# Reshaping a minibinder against 2-amino-thiazoline-4-carboxylic acid hydrolase

The target, 2-amino-thiazoline-4-carboxylic acid hydrolase: MSDNNELGILARRKIEAEIIKPIYEILVREIGKARAQAVIGEAIEQAAIDAGKEFARKEPNGTDVKSFIALQYLWEKDNALDVKVIDADDKQYNYNVTRCRYAEMYHEMGLGEIGHLLSCARDEKFIVGYAPDVELTRTTTIMQGGACCDFRYRTKKEDV

The starting binder, 63 residues long: MEEFKKIAEELFEEYKILIMIFMEALERKEKKSGGHHHHHHHVHRIIRKIIKVVYKKIDKYLK

Predicted structure:
């Protein structure tokens, strides 16, 4: 199968959210909100790890920060993110997101309370599957009320 | 329209896997929370509702 990303990640997340919304409503009714969010969060995180592994398999020369930078256009397609790059080299990729259309989309769909599970949590796990030697640090997100998302990707150091 | 149908077909295959992950997570959370193995019937009922809803949503995209 040819992987066609013409719609970008934002469009894919919209279709996914349309399916997840009634699932979430059933879970909330049957097992309560806290447990419903735990179930959805676990499932989404596993899917994100698996997606990262699938992307890594397509890299002919392995994965690192540079190969990951080359993928970011998929998440930015359709003006999904306003991004301000701070550092980008072969060991680190540091940027701030100042507008997140994923957050706007989830809010418009009535899914604001789980938007962080549906998208932000994926970021943290995608990199685990894609490039396990690269770590993400992020302390705030627009999704959860912050002024920006402070993405800091870096190659892990060997022990000294 | 063909673009959306192609995306829906890809998501359908992903959703088979996602449903299995939801079922495993649900069983794990119910066991940890309640500690009762009798909840198998309750978990199976929830799973059937979820499968029905997922098929309905995906069918709408695949027509």
């Amino acid at each position: 199968m040819s992987d066609n990303n013409e719609l970008g990640i934002l469009a894919r997340r919209k279709i996914e959210a349309e399916i997840i919304k009634p699932i979430y409503e059933i879970l909330v009714r049957e097992i309560g909100k806290a447990r419903a969010q735990a179930v959805i969060g676990e499932a989404i995180e596993q899917a994100a790890i698996d997606a990262g592994k699938e992307f890594a398999r397509k890299e002919p020369n392995g994965t690192d920060v540079k190969s990951f930078i080359a993928l970011q256009y998929l998440w930015e397609k359709d003006n999904a993110l306003d991004v301000k790059v701070i550092d980008a080299d072969d060991k680190q990729y540091n940027y701030n997101v100042t507008r997140c259309r994923y957050a706007e989309m989830y809010h418009e769909m009535g899914l604001g309370e789980i938007g962080h599970l549906l998208s932000c949590a994926r970021d943290e796990k995608f990199i685990v599957g894609y490039a396990p030697d690269v770590e993400l640090t992020r302390t705030t997100t627009i999704m959860q009320g912050g002024a920006c998302c402070d993405f800091r990707y870096r190659t892990k150091k060997e022990d000294v | 329209m063909e673009e959306f149908k192609k995306i829906a077909e890809e998501l359908f295959e992903e959703y088979k896997i996602l449903i299995m992950i939801f079922m495993e997570a649900l069983e794990r959370k119910e066991k940890k929370s309640g500690g009762h193995h009798h909840h198998h019937h309750h978990v199976h009922r929830i799973i059937r509702k979820i499968i029905k809803v997922v098929y309905k949503k995906i069918d709408k995209y695949l027509k």

The target site was mostly helical, running from Arg12 to Asp50, with Asn5, Leu7 and Arg122 also contributing. It mixed hydrophobic side chains, many of them isoleucines, with charged ones.

All structures and outcomes here were predicted computationally, not measured. Each round applied substitutions to the baseline, the best design so far. The first baseline was the starting binder, which had no reliably predicted binding pose.

## Round 1: position 49

Changing lysine 49 to asparagine weakened predicted binding. The substitution shortened a side chain in the binder's second helix and removed its charge. Neither version could be placed reliably, so contacts offered no explanation.

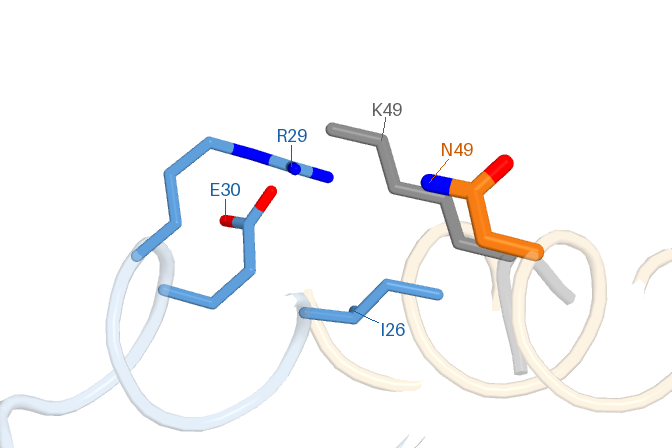
Lysine 49 to asparagine near target Ile26, Arg29 and Glu30, with the old side chain gray, the new one orange and the target's residues blue. Each close-up shows one of several predicted models, with close polar atoms joined by dashes; the text counts only contacts that most of the models share.

## Round 2: position 33

Serine 33 to arginine, in the first helix, was expected to enhance affinity and became the baseline. The binder now had a defined pose, with its Arg33 lying against target Arg35. Both are positively charged, but arginines can stack, so packing may have outweighed repulsion.

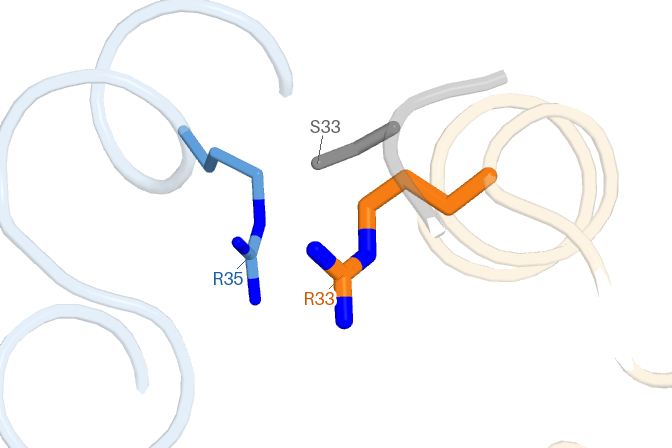
Serine 33 to arginine, with target Arg35.

## Round 3: positions 14, 28, 30 and 46

With glutamate 14 to aspartate, arginine 28 to lysine, glutamate 30 to methionine and isoleucine 46 to tyrosine, predicted binding was much weaker. Binder Glu14, Arg28 and Glu30 had formed salt bridges with target Arg12, Glu42 and Arg35 respectively, while binder Ile46 had touched target Glu30. The pose became uncertain, and no single substitution could be blamed.

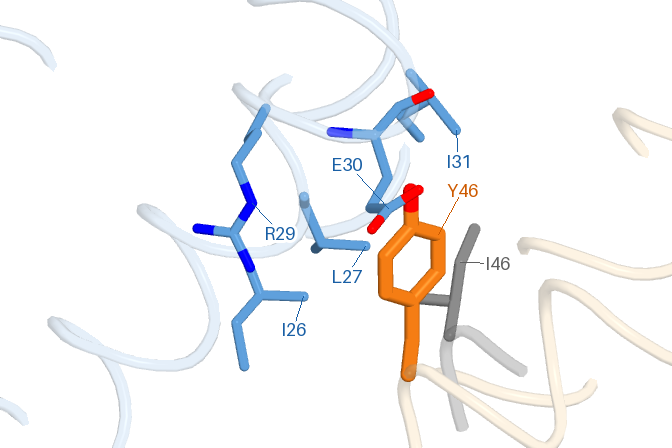
Isoleucine 46 to tyrosine, overlaid on the earlier pose, with target Ile26, Leu27 and Glu30.

## Round 4: positions 7, 15, 22 and 57

Isoleucine 7 to histidine, tyrosine 15 to histidine, phenylalanine 22 to tyrosine and lysine 57 to serine together were expected to reduce affinity sharply. No dependable pose remained. Binder Phe22 had nestled among target Ile20, Ile23, Ile40 and Ala43, a greasy setting probably ill suited to a hydroxyl. However, binder Tyr15 and Lys57 had also made contacts, so the cause stayed open.

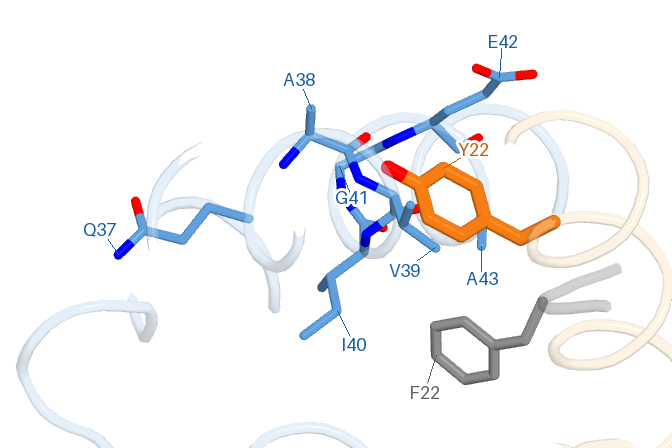
Phenylalanine 22 to tyrosine, overlaid on the earlier pose, with target Val39, Ile40 and Ala43.

## Round 5: positions 3 and 11

Glutamate 3 to glutamine with leucine 11 to arginine left predicted binding about the same, and the baseline stood. Binder Gln3 only grazed target Asn5. Binder Arg11 kept the leucine's contact with target Ile15 but lost Leu7, suggesting that a long charged side chain could supply some of the packing.

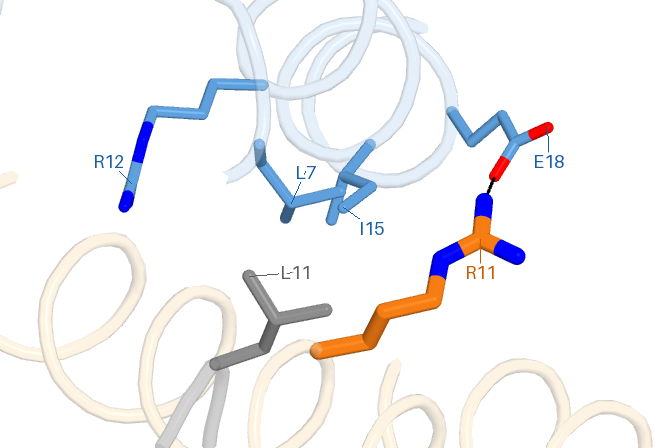
Leucine 11 to arginine, with target Leu7, Arg12 and Ile15.

## Round 6: positions 14 and 50

Pairing glutamate 14 to glutamine with isoleucine 50 to phenylalanine made predicted binding far weaker. The pose was no longer reliable. Glutamine lacked the charge to pair with target Arg12, and the ring may have crowded target Ile23, Ile26 and Leu27, where the isoleucine had rested.

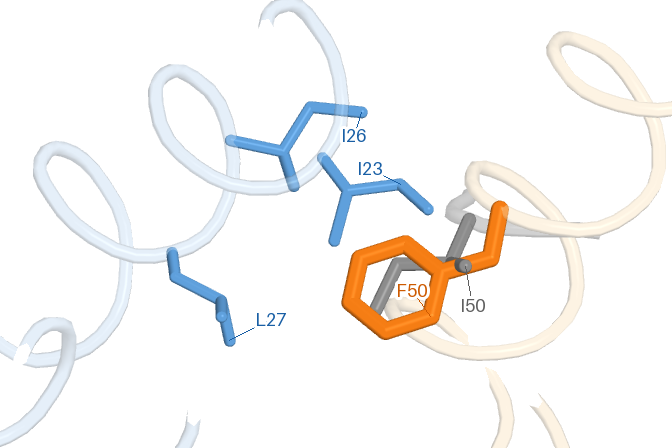
Isoleucine 50 to phenylalanine, with target Ile23, Ile26 and Leu27.

## Round 7: position 26

On its own, leucine 26 to aspartate was expected to reduce affinity greatly. The binder's leucine had sat against target Leu27 and Val39, and the variant had no settled pose. Burying a carboxylate without a polar partner is costly, which was the likely problem.

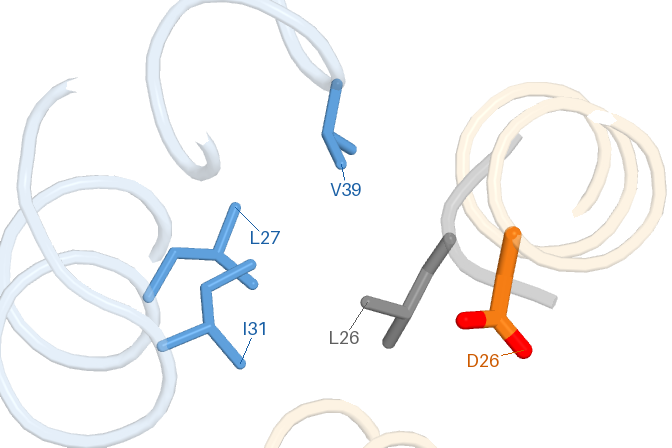
Leucine 26 to aspartate, overlaid on the earlier pose, with target Leu27, Ile31 and Val39.

## Round 8: positions 14 and 49

Predicted binding after glutamate 14 to glutamine and lysine 49 to histidine was much weaker. Binder Lys49 had reached across target Ile26 to pair with Glu30, despite target Arg29 nearby. Both replacements were largely uncharged, so disrupted salt bridges could explain why the pose became doubtful.

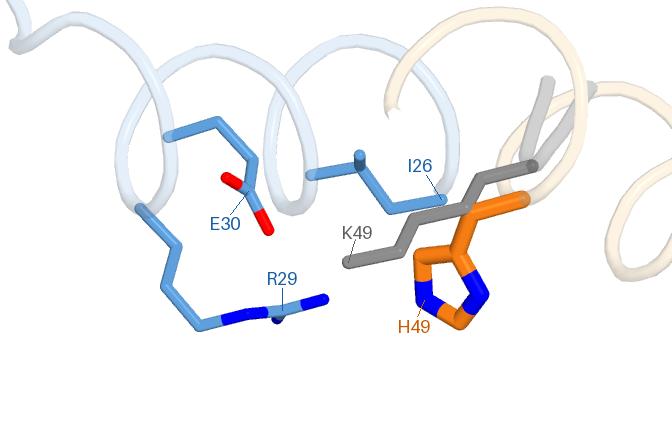
Lysine 49 to histidine, with target Ile26, Arg29 and Glu30.

## Round 9: positions 33 and 45

Arginine 33 to methionine plus arginine 45 to asparagine weakened predicted binding. Methionine removed the repulsion with target Arg35, but asparagine could not reproduce binder Arg45's salt bridge to target Glu30. Without a trustworthy pose, their effects could not be separated.

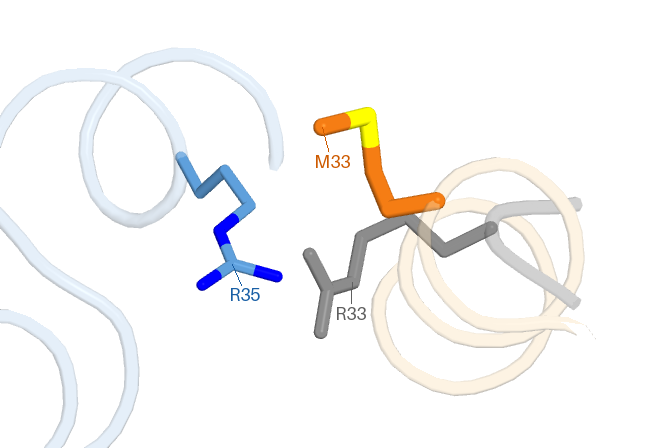
Arginine 33 to methionine, with target Arg35.

## Round 10: position 53

Valine 53 to isoleucine was expected to reduce affinity substantially. The valine, in the binder's second helix, had fitted against target Pro22 and Ile26. Adding just one carbon left the placement uncertain, suggesting there was little spare room.

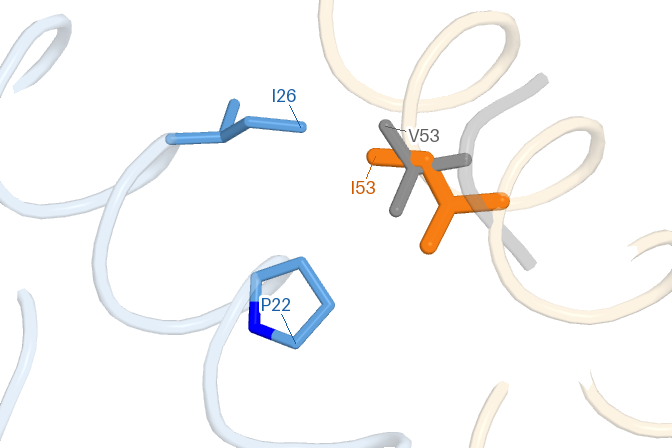
Valine 53 to isoleucine, with target Pro22 and Ile26.

## Round 11: positions 14, 15, 26 and 49

Combining glutamate 14 to isoleucine, tyrosine 15 to phenylalanine, leucine 26 to isoleucine and lysine 49 to methionine gave weaker predicted binding. The set removed the charges that had paired with target Arg12 and Glu30, along with binder Tyr15's hydroxyl. It also reshaped the side chain facing target Leu27 and Val39. No clear pose emerged to show which mattered.

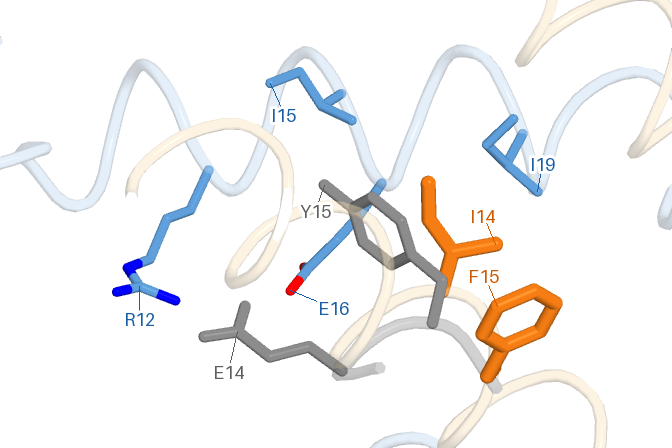
Tyrosine 15 to phenylalanine and glutamate 14 to isoleucine, with target Arg12, Ile15, Glu16 and Ile19.

## Round 12: position 29

Lysine 29 to valine left expected affinity essentially unchanged and was not kept. The valine gave up a salt bridge to target Glu42, retained contact with Ala38 and Val39, and added Arg35. That bridge seemed dispensable, perhaps because the new packing compensated.

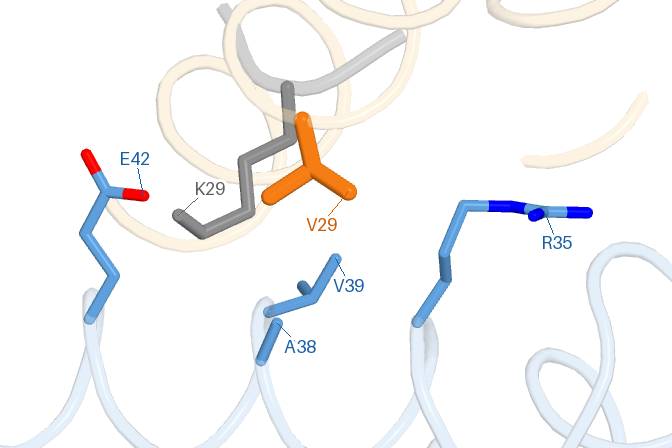
Lysine 29 to valine, with target Arg35, Ala38, Val39 and Glu42.

## Round 13: positions 14 and 61

Together, glutamate 14 to aspartate and tyrosine 61 to serine were expected to reduce affinity. Aspartate kept the charge but may have fallen short of target Arg12. Serine lacked the ring that had touched target Ile15 and carried a hydroxyl to Glu18. The pose was too uncertain to confirm either explanation.

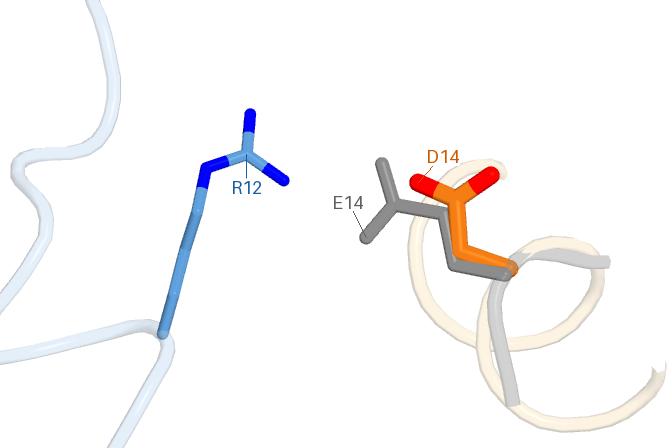
Glutamate 14 to aspartate, with target Arg12.

## Round 14: positions 15 and 61

Tyrosine 15 to isoleucine with tyrosine 61 to phenylalanine made predicted binding much stronger, giving a new baseline. Binder Ile15 lost the tyrosine's hydrogen bonds to the backbone of target Arg12 and Glu16, but still touched target Ile15, Glu16 and Ile19. Binder Phe61 lost a hydrogen bond to target Glu18 and lay against target Ile15, Glu18 and Ile19.

Elsewhere, binder Ile19 gained contact with target Ile23, and binder Phe22 shifted from target Ile40 to Ile44. The pair may have let the hydrophobic surfaces fit more closely, though neither substitution was tested alone.

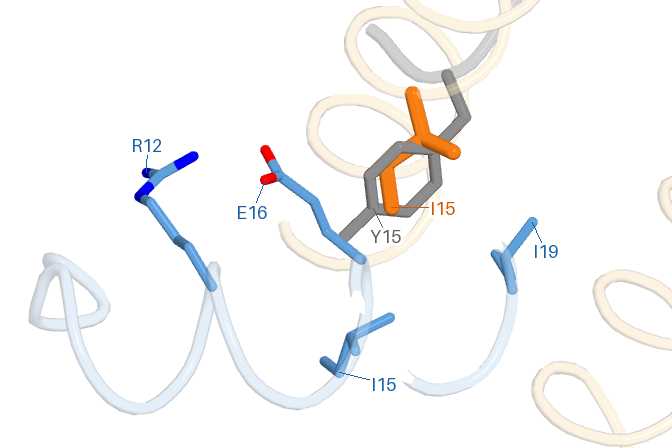
Tyrosine 15 to isoleucine, with target Arg12, Ile15, Glu16 and Ile19.

## Round 15: positions 33 and 57

Arginine 33 to glycine and lysine 57 to isoleucine jointly were expected to reduce affinity markedly. Glycine lost contact with target Arg35 and may have loosened the helix. Binder Ile57 still touched target Ile19 and Pro22, but lacked the salt bridge the lysine made with Glu18 in this baseline. Some packing gained in the previous round also disappeared.

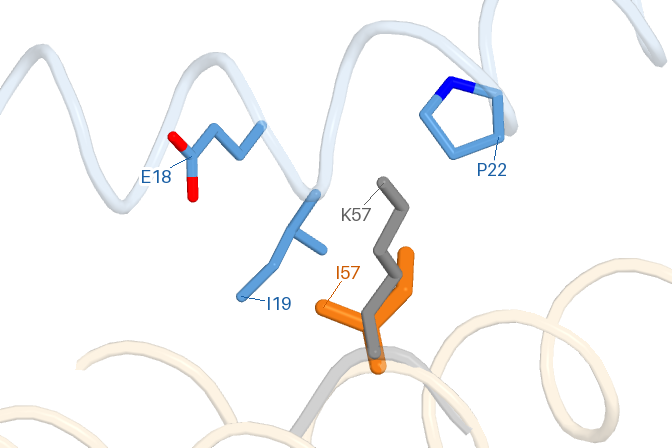
Lysine 57 to isoleucine, with target Glu18, Ile19 and Pro22.

## Round 16: positions 29 and 33

Predicted binding with lysine 29 to arginine and arginine 33 to phenylalanine was stronger, and both were carried forward. Binder Arg29 preserved the contacts with target Ala38 and Val39 and the salt bridge to Glu42. Binder Phe33 lay against target Arg35 without repelling it, a plausible but unisolated contribution.

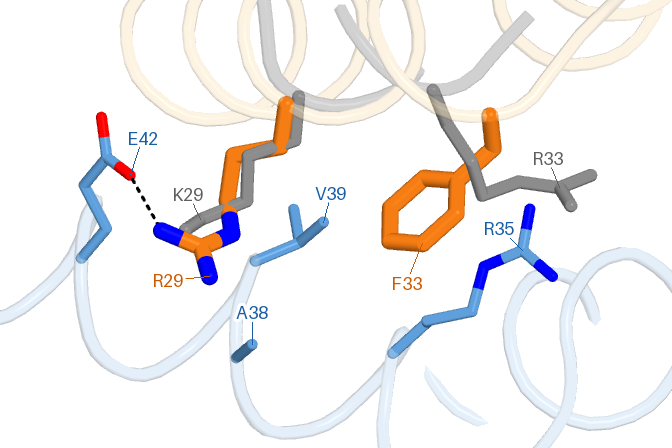
Lysine 29 to arginine and arginine 33 to phenylalanine, with target Arg35, Ala38, Val39 and Glu42.

## Round 17: positions 18 and 33

Leucine 18 to tyrosine alongside phenylalanine 33 to leucine gave far weaker predicted binding. Binder Leu18 had only brushed the target, whereas the tyrosine hydrogen-bonded to target Glu16 and Arg122. Binder Leu33 still touched target Arg35. However, binder Leu11, Phe12 and Ile15 all lost contacts, so the tyrosine may have displaced its neighbours.

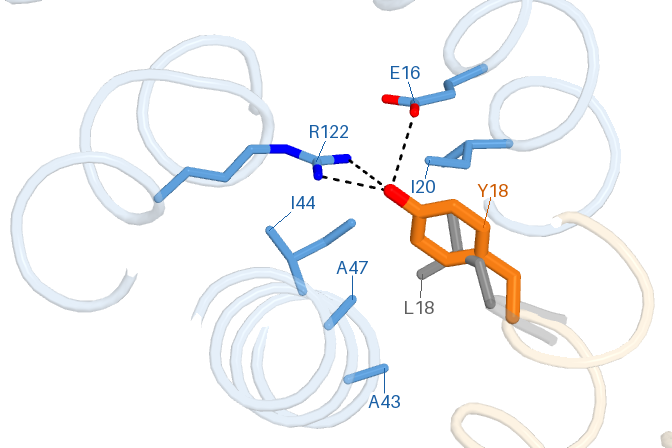
Leucine 18 to tyrosine, with target Glu16, Ala47 and Arg122.

## Round 18: positions 3, 19, 21 and 33

Glutamate 3 to serine, isoleucine 19 to valine, isoleucine 21 to leucine and phenylalanine 33 to arginine together were expected to enhance affinity, and they formed the next baseline. Binder Val19 still met target Ile23, and binder Leu21 still met target Ala43, Gln46 and Ala47. Binder Ser3 made no lasting contact, while Arg33 restored the like-charge pairing with target Arg35.

The gain may have come from subtle repacking, since binder Ile15 regained target Ile15 and binder Leu18 settled against target Ile44.

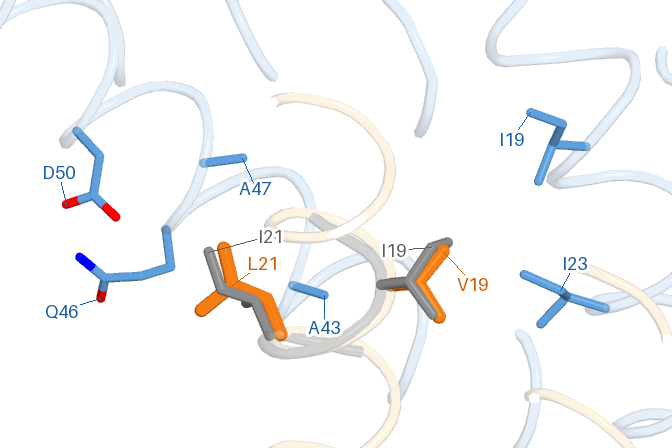
Isoleucine 21 to leucine and isoleucine 19 to valine, with target Ile23, Ala43, Gln46 and Ala47.

## Round 19: positions 14 and 50

Glutamate 14 to leucine plus isoleucine 50 to leucine was expected to reduce affinity considerably, so the baseline stayed. Binder Leu50 kept contact with target Ile23 and Ile26, but binder Leu14 merely grazed target Arg12. Nearby, binder Phe12 and Ile15 lost packing. The missing salt bridge was the likelier cause, though this was not isolated.

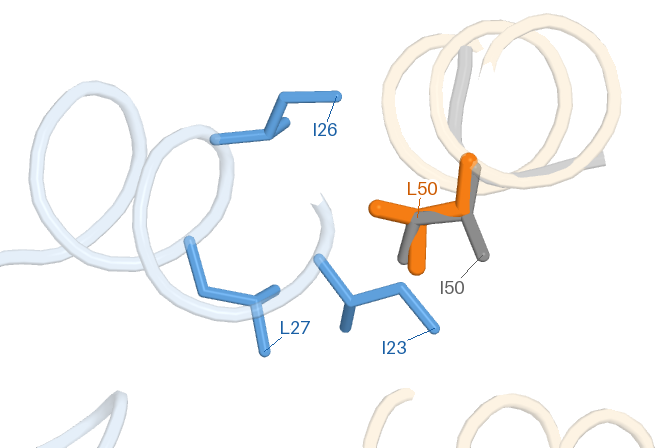
Isoleucine 50 to leucine, with target Ile23, Ile26 and Leu27.

## What this target wants from a binder

The best design came from round 18: MESFKKIAEELFEEIKILVMLFMEALERREKKRGGHHHHHHHVHRIIRKIIKVVYKKIDKFLK

Its interface was confidently modelled, and its predicted binding was far stronger than the starting binder's. It differed from the start at Ser3, Ile15, Val19, Leu21, Arg29, Arg33 and Phe61.

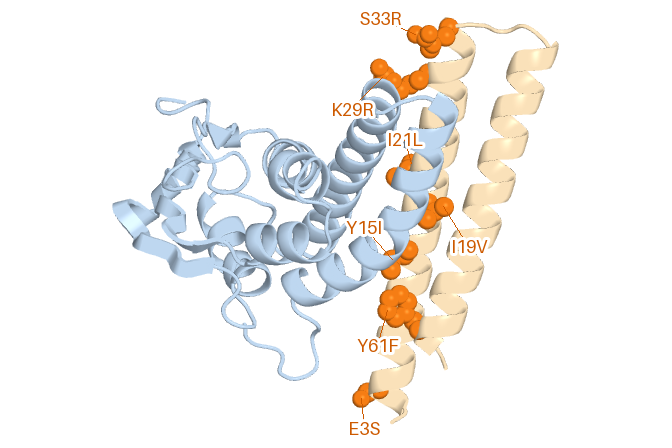
The final complex, with the target pale blue, the binder pale orange and side chains that differ from the start as orange spheres.

The predictions favored a closely fitted hydrophobic face. Binder Phe12, Ile15 and Phe61 covered target Ile15 and Ile19. Binder Phe22 sat among target Ile20, Ile23, Ile40, Ala43 and Ile44, flanked by the binder's aliphatic residues at 18, 19 and 21. Binder Leu26 met target Leu27 and Val39, while binder Ile50, Val53 and Val54 covered the ridge of target Ile19, Pro22, Ile23 and Ile26.

Around this face, the predictions favored complementary charges: binder Glu14 for target Arg12, binder Arg28 for target Glu42, binder Glu30 for target Arg35, and binder Arg45 and Lys49 for target Glu30. Every variant replacing binder Glu14 had weaker predicted binding, though each carried other substitutions. Binder position 33 accommodated arginine or phenylalanine against target Arg35, and positions 11 and 29 appeared tolerant.

The clearest things to avoid were an aspartate at binder position 26 and extra bulk at 53. Evidence against tyrosine at 18 or 22, or phenylalanine at 50, came only from combinations. Overall, the predictions favored preserving snug packing over adding hydrogen bonds.